User: The target is a HAD family hydrolase from Rhodobacterales.

Target sequence: MKFDAVIFDLDGTLIDTEALGWQAGRRAFAEQGIDLEEDLFHQLVGRDKQTGGAIIRARYDDVDMAQIERRWAEIVGELYATDGIPHKPGLLDALAAVDAAGLPKAICTSSQQGEAELKMTATGLHSHFDVVVTVAHVENAKPAPEPYLLAAQQLGVAPGRALAFEDSETGAQAAFAAGLTVVQVPDVIPSSRRFAHFVADDLMAGLKWAGIIG

Starting nanobody: QVQLVETGGGLVQAGGSLRLSCAASGRTARLQYMAWFRQAPGTEREFVALISWDGRTEYADSVKGRFVISRDNDKNMAYLQMNSLKSEDTAIYYCGAVRVLVLKLDKLAKLIPYWGQGTQVTVSS

Co-folded model of the target and the binder:
């Protein structure tokens, strides 16, 4: 076996939080009479608050940014509570395959702890994982390698013996810089292939490439 | 790297009280959990109490109502106030810490990477 552990990103990799983000964003902007354009939403994916705010203000005049930020977050929370968050394709089969291989697994996420706990509860993932590294547990967030180094350390495995699954360039860069083998499963934004050892269509394809399943 | 040092152990009469301290040192963003375990001769290490960064606590049934765990996040300290001590509380008490979120607390002992060397508590009749 080439790997001693599998470490997963959460948003866009295991769960489809971008679809709910899009749905919530459309509603938040509609409250100000703005029809949020899908191409602009895609430009916001993976961006920090300041950069995203600048993109929004460049496209739309007279946006109350404080209200957008508040309402978007509130509507996301409501959708989590009422509709849940969809799993990405093949998620449960992928987790079962890792378990069948006898490999420990952890989540490495850029979410704050409370948000990660909420997402894990809303998706039923808490029963499948023992360890979660959140942004609250590191000094340097993705794309710095620290989150993936900490996850590998907590699982008791060398970074070079750990397999990472990521959807984003930022997350793939973090795992790559940490010395993990990186499978990228792009969500919204295509992979640059700069930080991925393999780009897979879904989690199961990545596990097959890694030799964890036949 | 986290280092843990326990203090405050000693000999105490049954029904008495004792307060243990655990000092954590090292460069970390936070210690998500600090916990106390204990081990009597000829037994396995057993869970006593746990406190999370945000102050949520869990206790073993055997100590519930008698022991109180607390922490000072600014000083990276955890404390165990032990009241109404019984002879069966005699053990070496170990402090443990975890930097990350652990979703199944029944697995906590196996997931603790940092332990102190322990402090002896002896309860005489």
């Amino acid at each position: 076996m080439k790997f001693d552990a599998v470490i997963f990103d959460l948003d866009g990799t295991l769960i489809d939080t971008e679809a709910l983000g899009w749905q919530a964003g459309r509603r938040a902007f509609a409250e100000q009479g703005i029809d949020l354009e899908e191409d602009l939403f895609h430009q916001l994916v993976g961006r920090d608050k300041q950069t995203g705010g600048a993109i929004i203000r460049a496209r739309y005049d007279d946006v109350d940014m404080a209200q957008i930020e508040r309402r978007w977050a509130e509507i996301v929370g409501e959708l989590y509570a009422t509709d849940g968050i969809p799993h990405k394709p093949g998620l449960l089969d992928a987790l079962a395959a890792v378990d069948a291989a006898g490999l420990p697994k952890a989540i490495c996420t850029s979410s704050q702890q409370g948000e990660a706990e909420l997402k894990m509860t809303a998706t039923g993932l808490h029963s499948h994982f023992d360890v979660v590294v959140t942004v609250a547990h590191v000094e340097n967030a993705k794309p710095a390698p620290e989150p993936y180094l900490l996850a590998a350390q907590q699982l008791g495995v060398a970074p070079g013996r750990a397999l990472a699954f990521e959807d984003s360039e930022t997350g793939a860069q973090a795992a790559f810089a940490a010395g993990l083998t990186v499978v990228q499963v792009p969500d919204v934004i295509p992979s640059s292939r700069r930080f991925a050892h393999f780009v897979a269509d879904d989690l199961m394809a990545g596990l097959k490439w890694a030799g964890i399943i036949g | 790297q986290v280092q843990l040092v326990e203090t405050g152990g000693g000999l105490v009469q049954a029904g008495g009280s004792l307060r243990l301290s655990c000092a954590a040192s090292g460069r970390t963003a936070r210690l998500q959990y600090m916990a106390w375990f204990r081990q009597a001769p000829g037994t396995e290490r057993e869970f006593v109490a746990l406190i999370s960064w945000d102050g949520r606590t869990e206790y073993a049934d055997s100590v519930k109502g008698r022991f109180v765990i607390s922490r000072d996040n600014d000083k990276n300290m955890a404390y165990l106030q032990m009241n109404s001590l019984k002879s069966e509380d005699t053990a070496i008490y170990y402090c443990g810490a975890v930097r990350v979120l652990v979703l199944k607390l029944d697995k906590l002992a196996k997931l603790i990477p940092y332990w102190g060397q322990g402090t002896q508590v002896t309860v005489s009749s």

None of these binders has been made or tested, so every structure and binding effect is a prediction.

With each chain numbered sequentially, does a binder with threonine in place of Lys107 and phenylalanine in place of Leu111 bind less well than the starting design?

Reply: No, it is predicted to bind better, and becomes the current lead. In CDR3, Thr107 gives up lysine's salt bridge to target Asp130. Phe111 loses a backbone hydrogen bond to target Gln154 but rests against Asp130 and Val131. The ring's packing may outweigh the losses, though neither replacement is assessed alone.

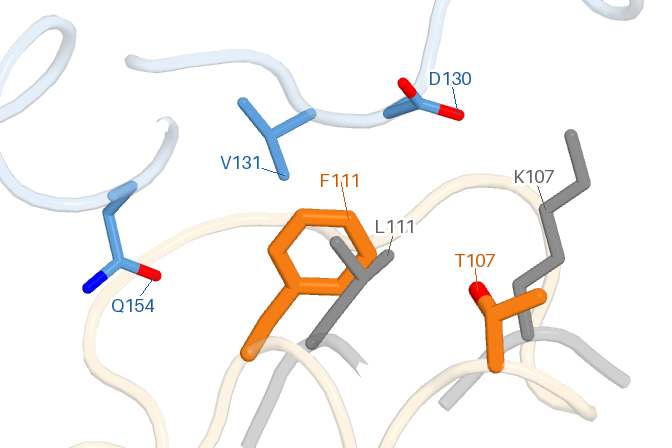
Phenylalanine in place of Leu111 and threonine in place of Lys107, with old side chains gray, new ones orange, and target Asp130, Val131 and Gln154 blue. Each close-up shows one of several predicted models, with close polar atoms joined by dashes; the text follows the consensus of the predictions, so the two can differ.

User: Verdict on arginine in place of Ser52, lysine in place of Arg56 and asparagine in place of Pro113?

Reply: Beneficial in the prediction, so all three carry forward. The salt bridge to target Glu117 passes within CDR2 from position 56 to Arg52. In CDR3, Asn113 hydrogen-bonds to target Gln154, which proline only grazed. Binder Phe111 also gains a backbone bond to Gln154, while binder Arg99 loses its bond to target His137.

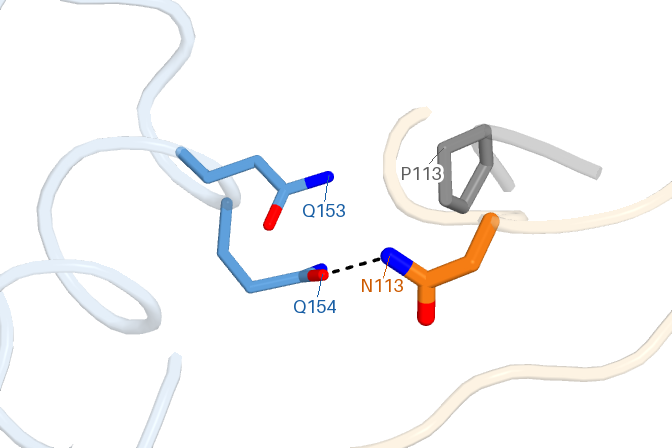
Asparagine in place of Pro113, with target Gln153 and Gln154.

User: Do isoleucine in place of Ala29, lysine in place of Arg52 and isoleucine in place of Leu101 weaken or strengthen the association?

Reply: They weaken it, as modelled, and the current lead stays. Ile29 in CDR1 loses alanine's contact with target Val138, and Lys52 fails to keep the bridge to target Glu117. Binder Gln32 also lets go of target Gln113 and His137. Ile101 in CDR3 now touches both, apparently without compensating.

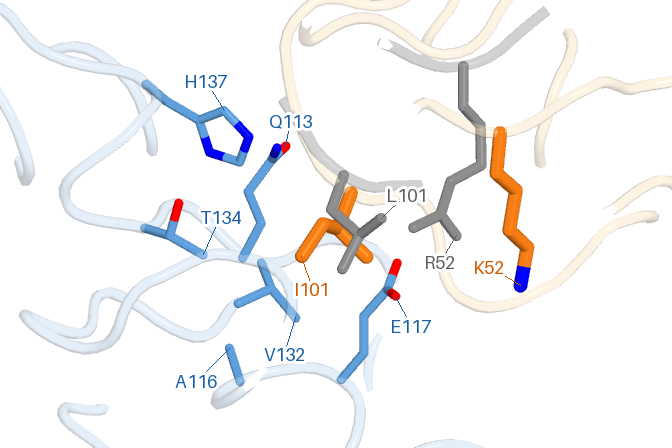
Isoleucine in place of Leu101 and lysine in place of Arg52, with target Gln113, Glu117, Val132 and His137.

User: With phenylalanine in place of both Arg27 and Ala29, and threonine in place of Trp53, does the candidate bind less well?

Reply: No, computed binding improves, making this the current lead. Thr53 hydrogen-bonds to target Gln113, where tryptophan had no lasting contact. Neither phenylalanine holds the target, but CDR1 seems to rearrange: binder Gln32 disengages, Arg30 pairs with target Glu139, and binder Leu31 settles against target His137 and Val138. Part of the benefit may therefore be indirect.

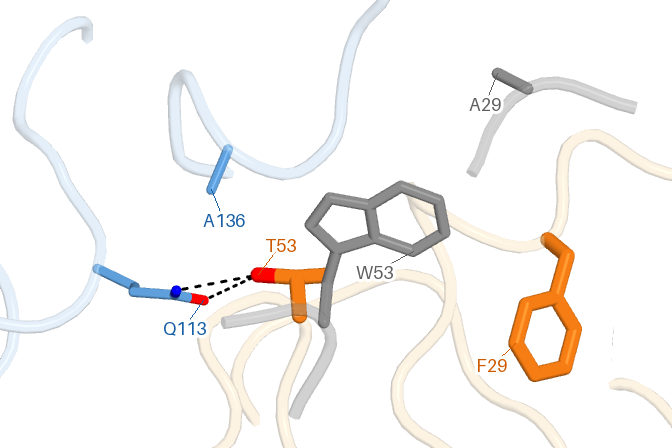
Phenylalanine in place of Ala29 and threonine in place of Trp53 near target Gln113 and Ala136, with the old binder overlaid on the new pose.

User: Verdict on asparagine in place of Leu31, tyrosine in place of Asp54 and valine in place of Leu103?

Reply: Strongly detrimental, by prediction. Polar Asn31 loses leucine's packing against target His137, Val138 and Glu139. Tyr54 touches target Gln113 without aspartate's hydrogen bond. Val103 in CDR3 stays against target His126 and Phe129 but loses a backbone bond to His126. Each could contribute.

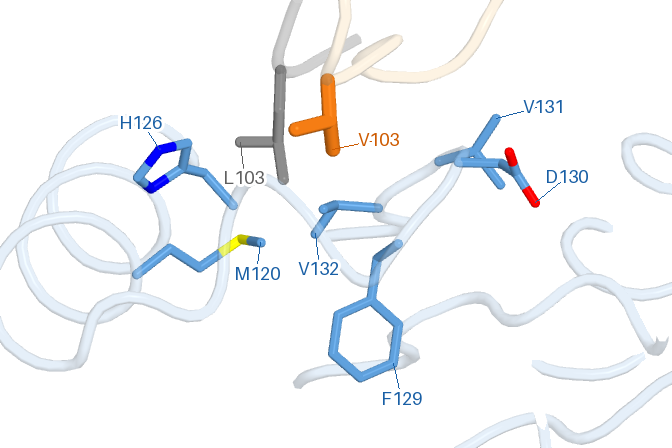
Valine in place of Leu103, with target Met120, His126, Phe129 and Asp130.

User: Do threonine in place of Leu31, lysine in place of Arg52 and aspartate in place of Leu103 weaken or strengthen binding?

Reply: They are expected to weaken it greatly. No reliable pose emerges, so the new contacts are unknown. Binder Leu103 normally lies against target Phe129, Val132 and Asp130, where aspartate would plausibly suffer from both burial and charge repulsion.

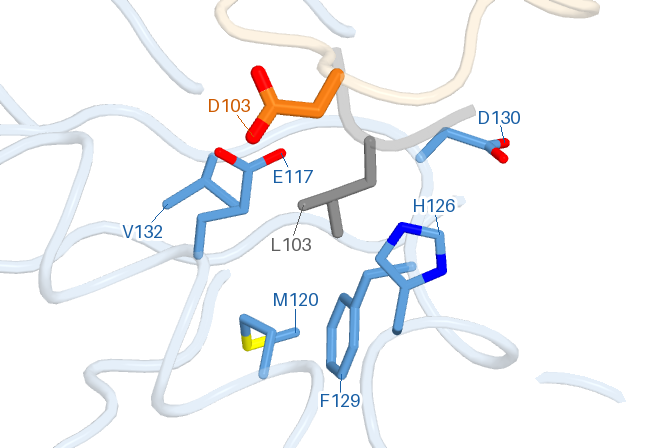
Aspartate in place of Leu103, overlaid on the earlier pose, with target His126, Phe129, Asp130 and Val132.

User: Does a candidate with phenylalanine in place of Leu31, serine in place of Thr53 and isoleucine in place of Arg99 bind less well?

Reply: Yes, far less well in the prediction. Phe31 loses leucine's packing, suggesting that hydrophobicity alone is insufficient, and Ser53 drops the hydrogen bond to target Gln113. In CDR3, Ile99 still meets target Leu150 but cannot reproduce arginine's salt bridge to Glu146 or its bond to the His137 backbone.

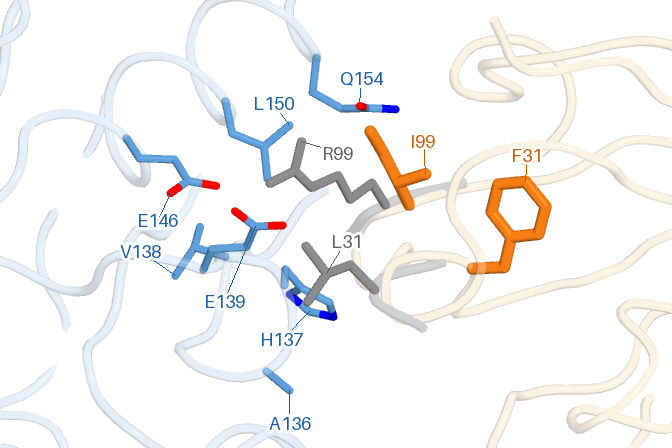
Isoleucine in place of Arg99 and phenylalanine in place of Leu31, with target His137, Val138, Glu146 and Leu150.

User: Verdict on isoleucine in place of Leu31 and aspartate in place of Asn113?

Reply: Highly detrimental, as computed. Ile31 only brushes target Ala136 and His137, and binder Arg30 loses its bridge to target Glu139. Branching nearer the backbone may spoil the fit. Asp113 keeps the hydrogen bond to target Gln154, although a cost from its charge cannot be excluded.

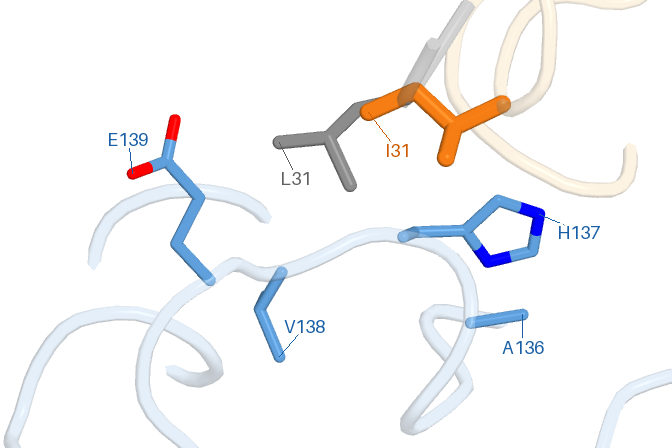
Isoleucine in place of Leu31, with target Ala136 through Glu139.

User: Do lysine in place of Arg99, valine in place of Leu101 and tyrosine in place of Phe111 weaken or strengthen the association?

Reply: They sharply weaken the predicted association. Lys99 stays positive yet loses target Glu146 and Leu150, so arginine's reach may matter. Val101 keeps its backbone pairing with target Val132 but leaves Thr134 and His137. Tyr111 adds a hydrogen bond to target Asp130, while elsewhere binder Asp54 comes close to the like-charged target Glu117.

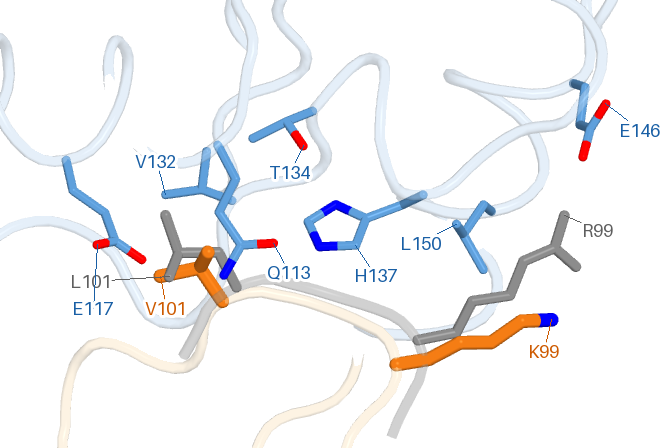
Valine in place of Leu101 and lysine in place of Arg99, with target Val132, Thr134, His137, Glu146 and Leu150.

User: With arginine in place of Tyr33 and leucine in place of Lys104, does the candidate bind less well?

Reply: Yes, it is predicted to bind much less well, and cannot be placed with confidence. In the current lead, Tyr33 in CDR1 packs and hydrogen-bonds with target Gln113 and His137, while Lys104 in CDR3 bonds to the target's Ser127 backbone and pairs with Asp130. Losing the ring, the amine or both probably explains the drop.

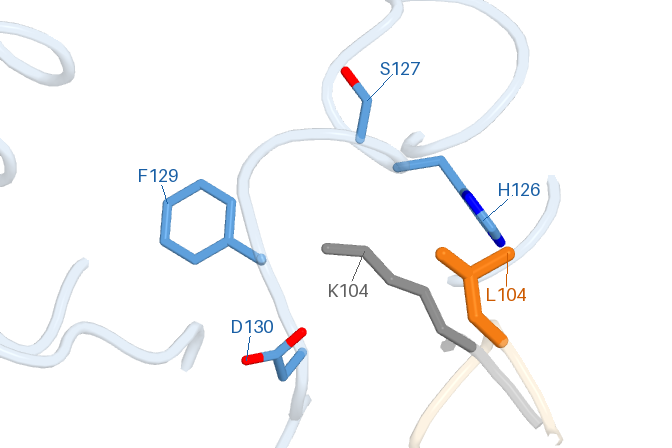
Leucine in place of Lys104, overlaid on the earlier pose, with target Ser127 and Asp130.

User: Verdict on lysine in place of Leu31 and leucine in place of Asn113?

Reply: Very detrimental, as modelled. Lys31 trades leucine's packing for a hydrogen bond to the backbone of target Ala136. Leu113 makes the opposite trade, leaning on target Gln153 and Gln154 without asparagine's hydrogen bond. CDR2 also loses its Thr53 bond to target Gln113. Both replacements may put the wrong polarity at their sites.

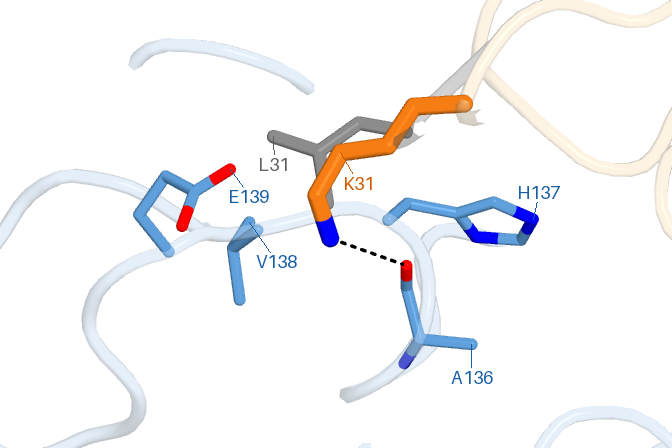
Lysine in place of Leu31, with target Ala136 through Glu139.

User: Do valine in place of Thr28 and isoleucine in place of Val100 weaken or strengthen binding?

Reply: They weaken computed binding severely. Val28 loses only a glancing contact with target Glu139, and Ile100 in CDR3 keeps target Val131, Leu150 and Gln154 while adding His137. These local changes hardly explain the result. Binder Arg30 and Leu31 lose contacts too, so displacement of CDR1 is a possible cause.

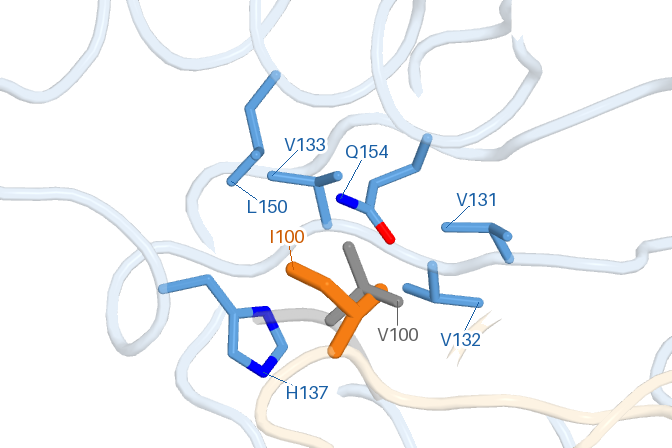
Isoleucine in place of Val100, with target Val131, His137, Leu150 and Gln154.

User: Does a candidate with methionine in place of Leu31, proline in place of Leu103 and leucine in place of Phe111 bind less well?

Reply: Yes, far less well, by prediction. Met31 preserves leucine's contacts, but Pro103 loses the backbone hydrogen bonds to target His126 and Asp130. Proline has no amide hydrogen and restricts the backbone, making it a plausible cause. Leu111 also loses its packing against target Asp130.

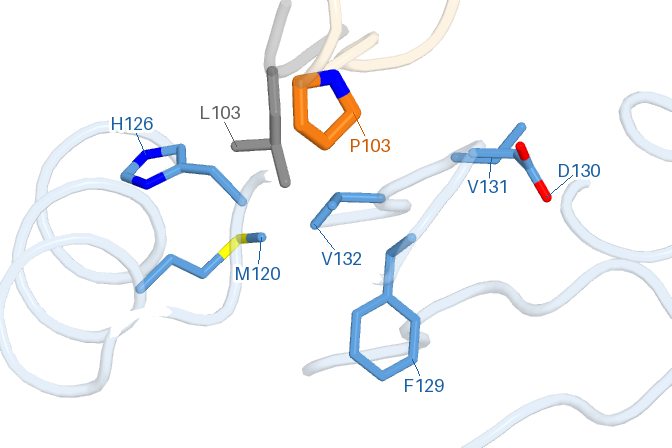
Proline in place of Leu103, with target His126, Phe129, Asp130 and Val132.

User: Verdict on threonine in place of Val98 and tyrosine in place of Val100?

Reply: Predicted to be severely detrimental, with no dependable bound structure. In the current lead's CDR3, Val98 scarcely reaches target Gln154, whereas Val100 nestles among target Val131, Leu150 and Gln154. Tyrosine may be too bulky for that space.

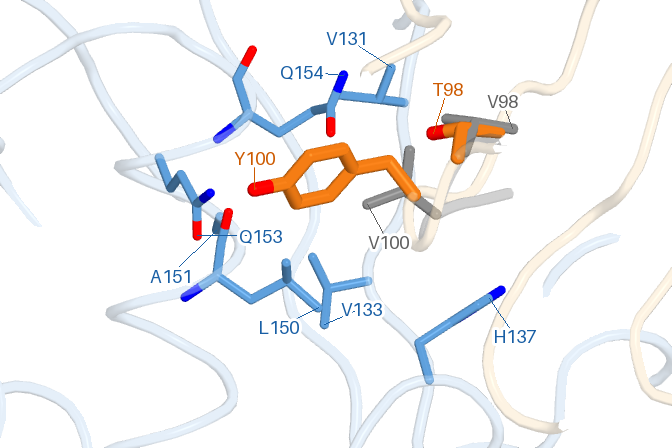
Tyrosine in place of Val100 and threonine in place of Val98, overlaid on the earlier pose, with target Val131, Leu150 and Gln154.

User: Do serine in place of Leu101, leucine in place of Phe111 and serine in place of Asn113 weaken or strengthen the association?

Reply: They are expected to weaken it greatly, and the pose is uncertain. All three shrink CDR3 side chains, which could cost leucine's packing against target Val132 and Thr134, the ring's against Asp130 and Val131, and asparagine's bond to Gln154.

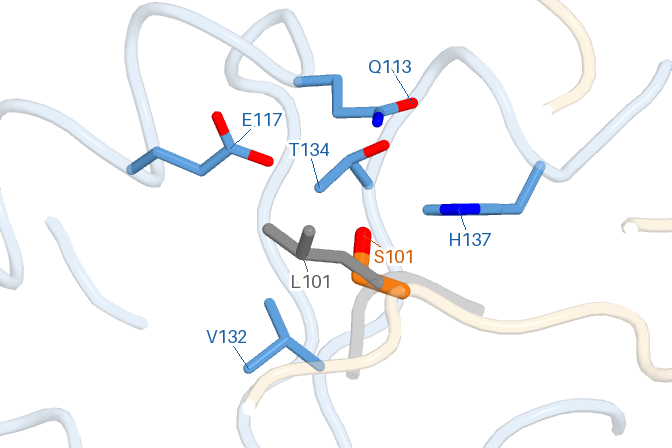
Serine in place of Leu101, overlaid on the earlier pose, with target Val132, Thr134 and His137.

User: With tyrosine in place of Leu103, leucine in place of Lys104 and serine in place of Asn113, does the candidate bind less well?

Reply: Yes, modelled binding is far poorer. Tyr103 reaches target Met120 but loses the backbone bonds to His126 and Asp130. Leu104 cannot form lysine's bridge to target Asp130, and Ser113 only skims target Gln154. The new packing apparently cannot repay these polar losses.

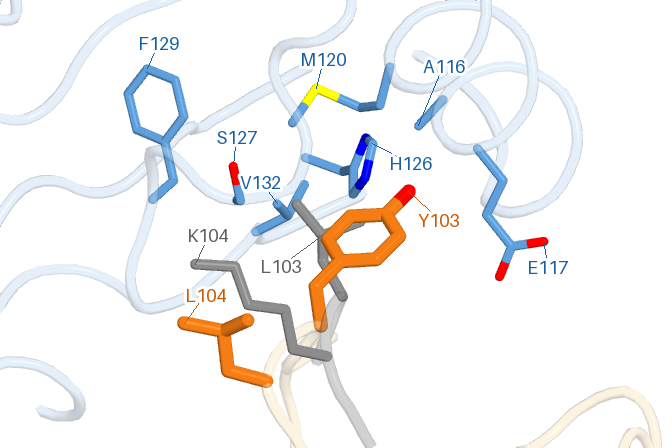
Tyrosine in place of Leu103 and leucine in place of Lys104, with target Met120, His126, Ser127 and Val132.

User: Which design comes out best overall?

Reply: The fourth candidate, predicted to bind far better than the start, with a confidently modelled interface. It carries Phe27, Phe29, Arg52, Thr53, Lys56, Thr107, Phe111 and Asn113.

Its sequence: QVQLVETGGGLVQAGGSLRLSCAASGFTFRLQYMAWFRQAPGTEREFVALIRTDGKTEYADSVKGRFVISRDNDKNMAYLQMNSLKSEDTAIYYCGAVRVLVLKLDTLAKFINYWGQGTQVTVSS

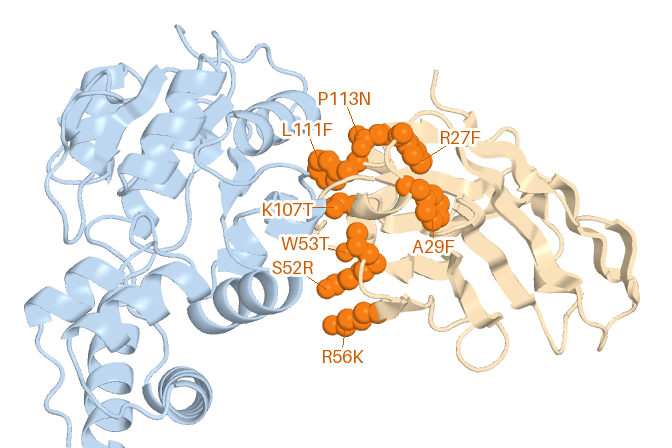
The whole final complex, with the target pale blue, the binder pale orange and side chains that differ from the start as orange spheres.

User: What does this target want from a binder?

Reply: The predictions favor a CDR3 whose Leu101 and Leu103 pair their backbones with target Val132 and Asp130, supported by a compact Val100 and an aromatic Phe111 on the binder. Around this core, they favor positive side chains facing the target's acids: binder Arg30 to Glu139, Arg52 and Lys56 to Glu117, Arg99 to Glu146, and Lys104 to Asp130. Binder Leu31 covers target His137 through Glu139. Hydrogen bonds run from binder Tyr33, Thr53 and Asp54 to target Gln113, and from binder Asn113 to target Gln154.

Because every candidate combines replacements, individual preferences remain inferences. The predictions lean against replacing binder Leu31, Leu101 or Leu103, enlarging Val100, removing the charge of Lys104, or assuming that lysine can stand in for Arg52 or Arg99.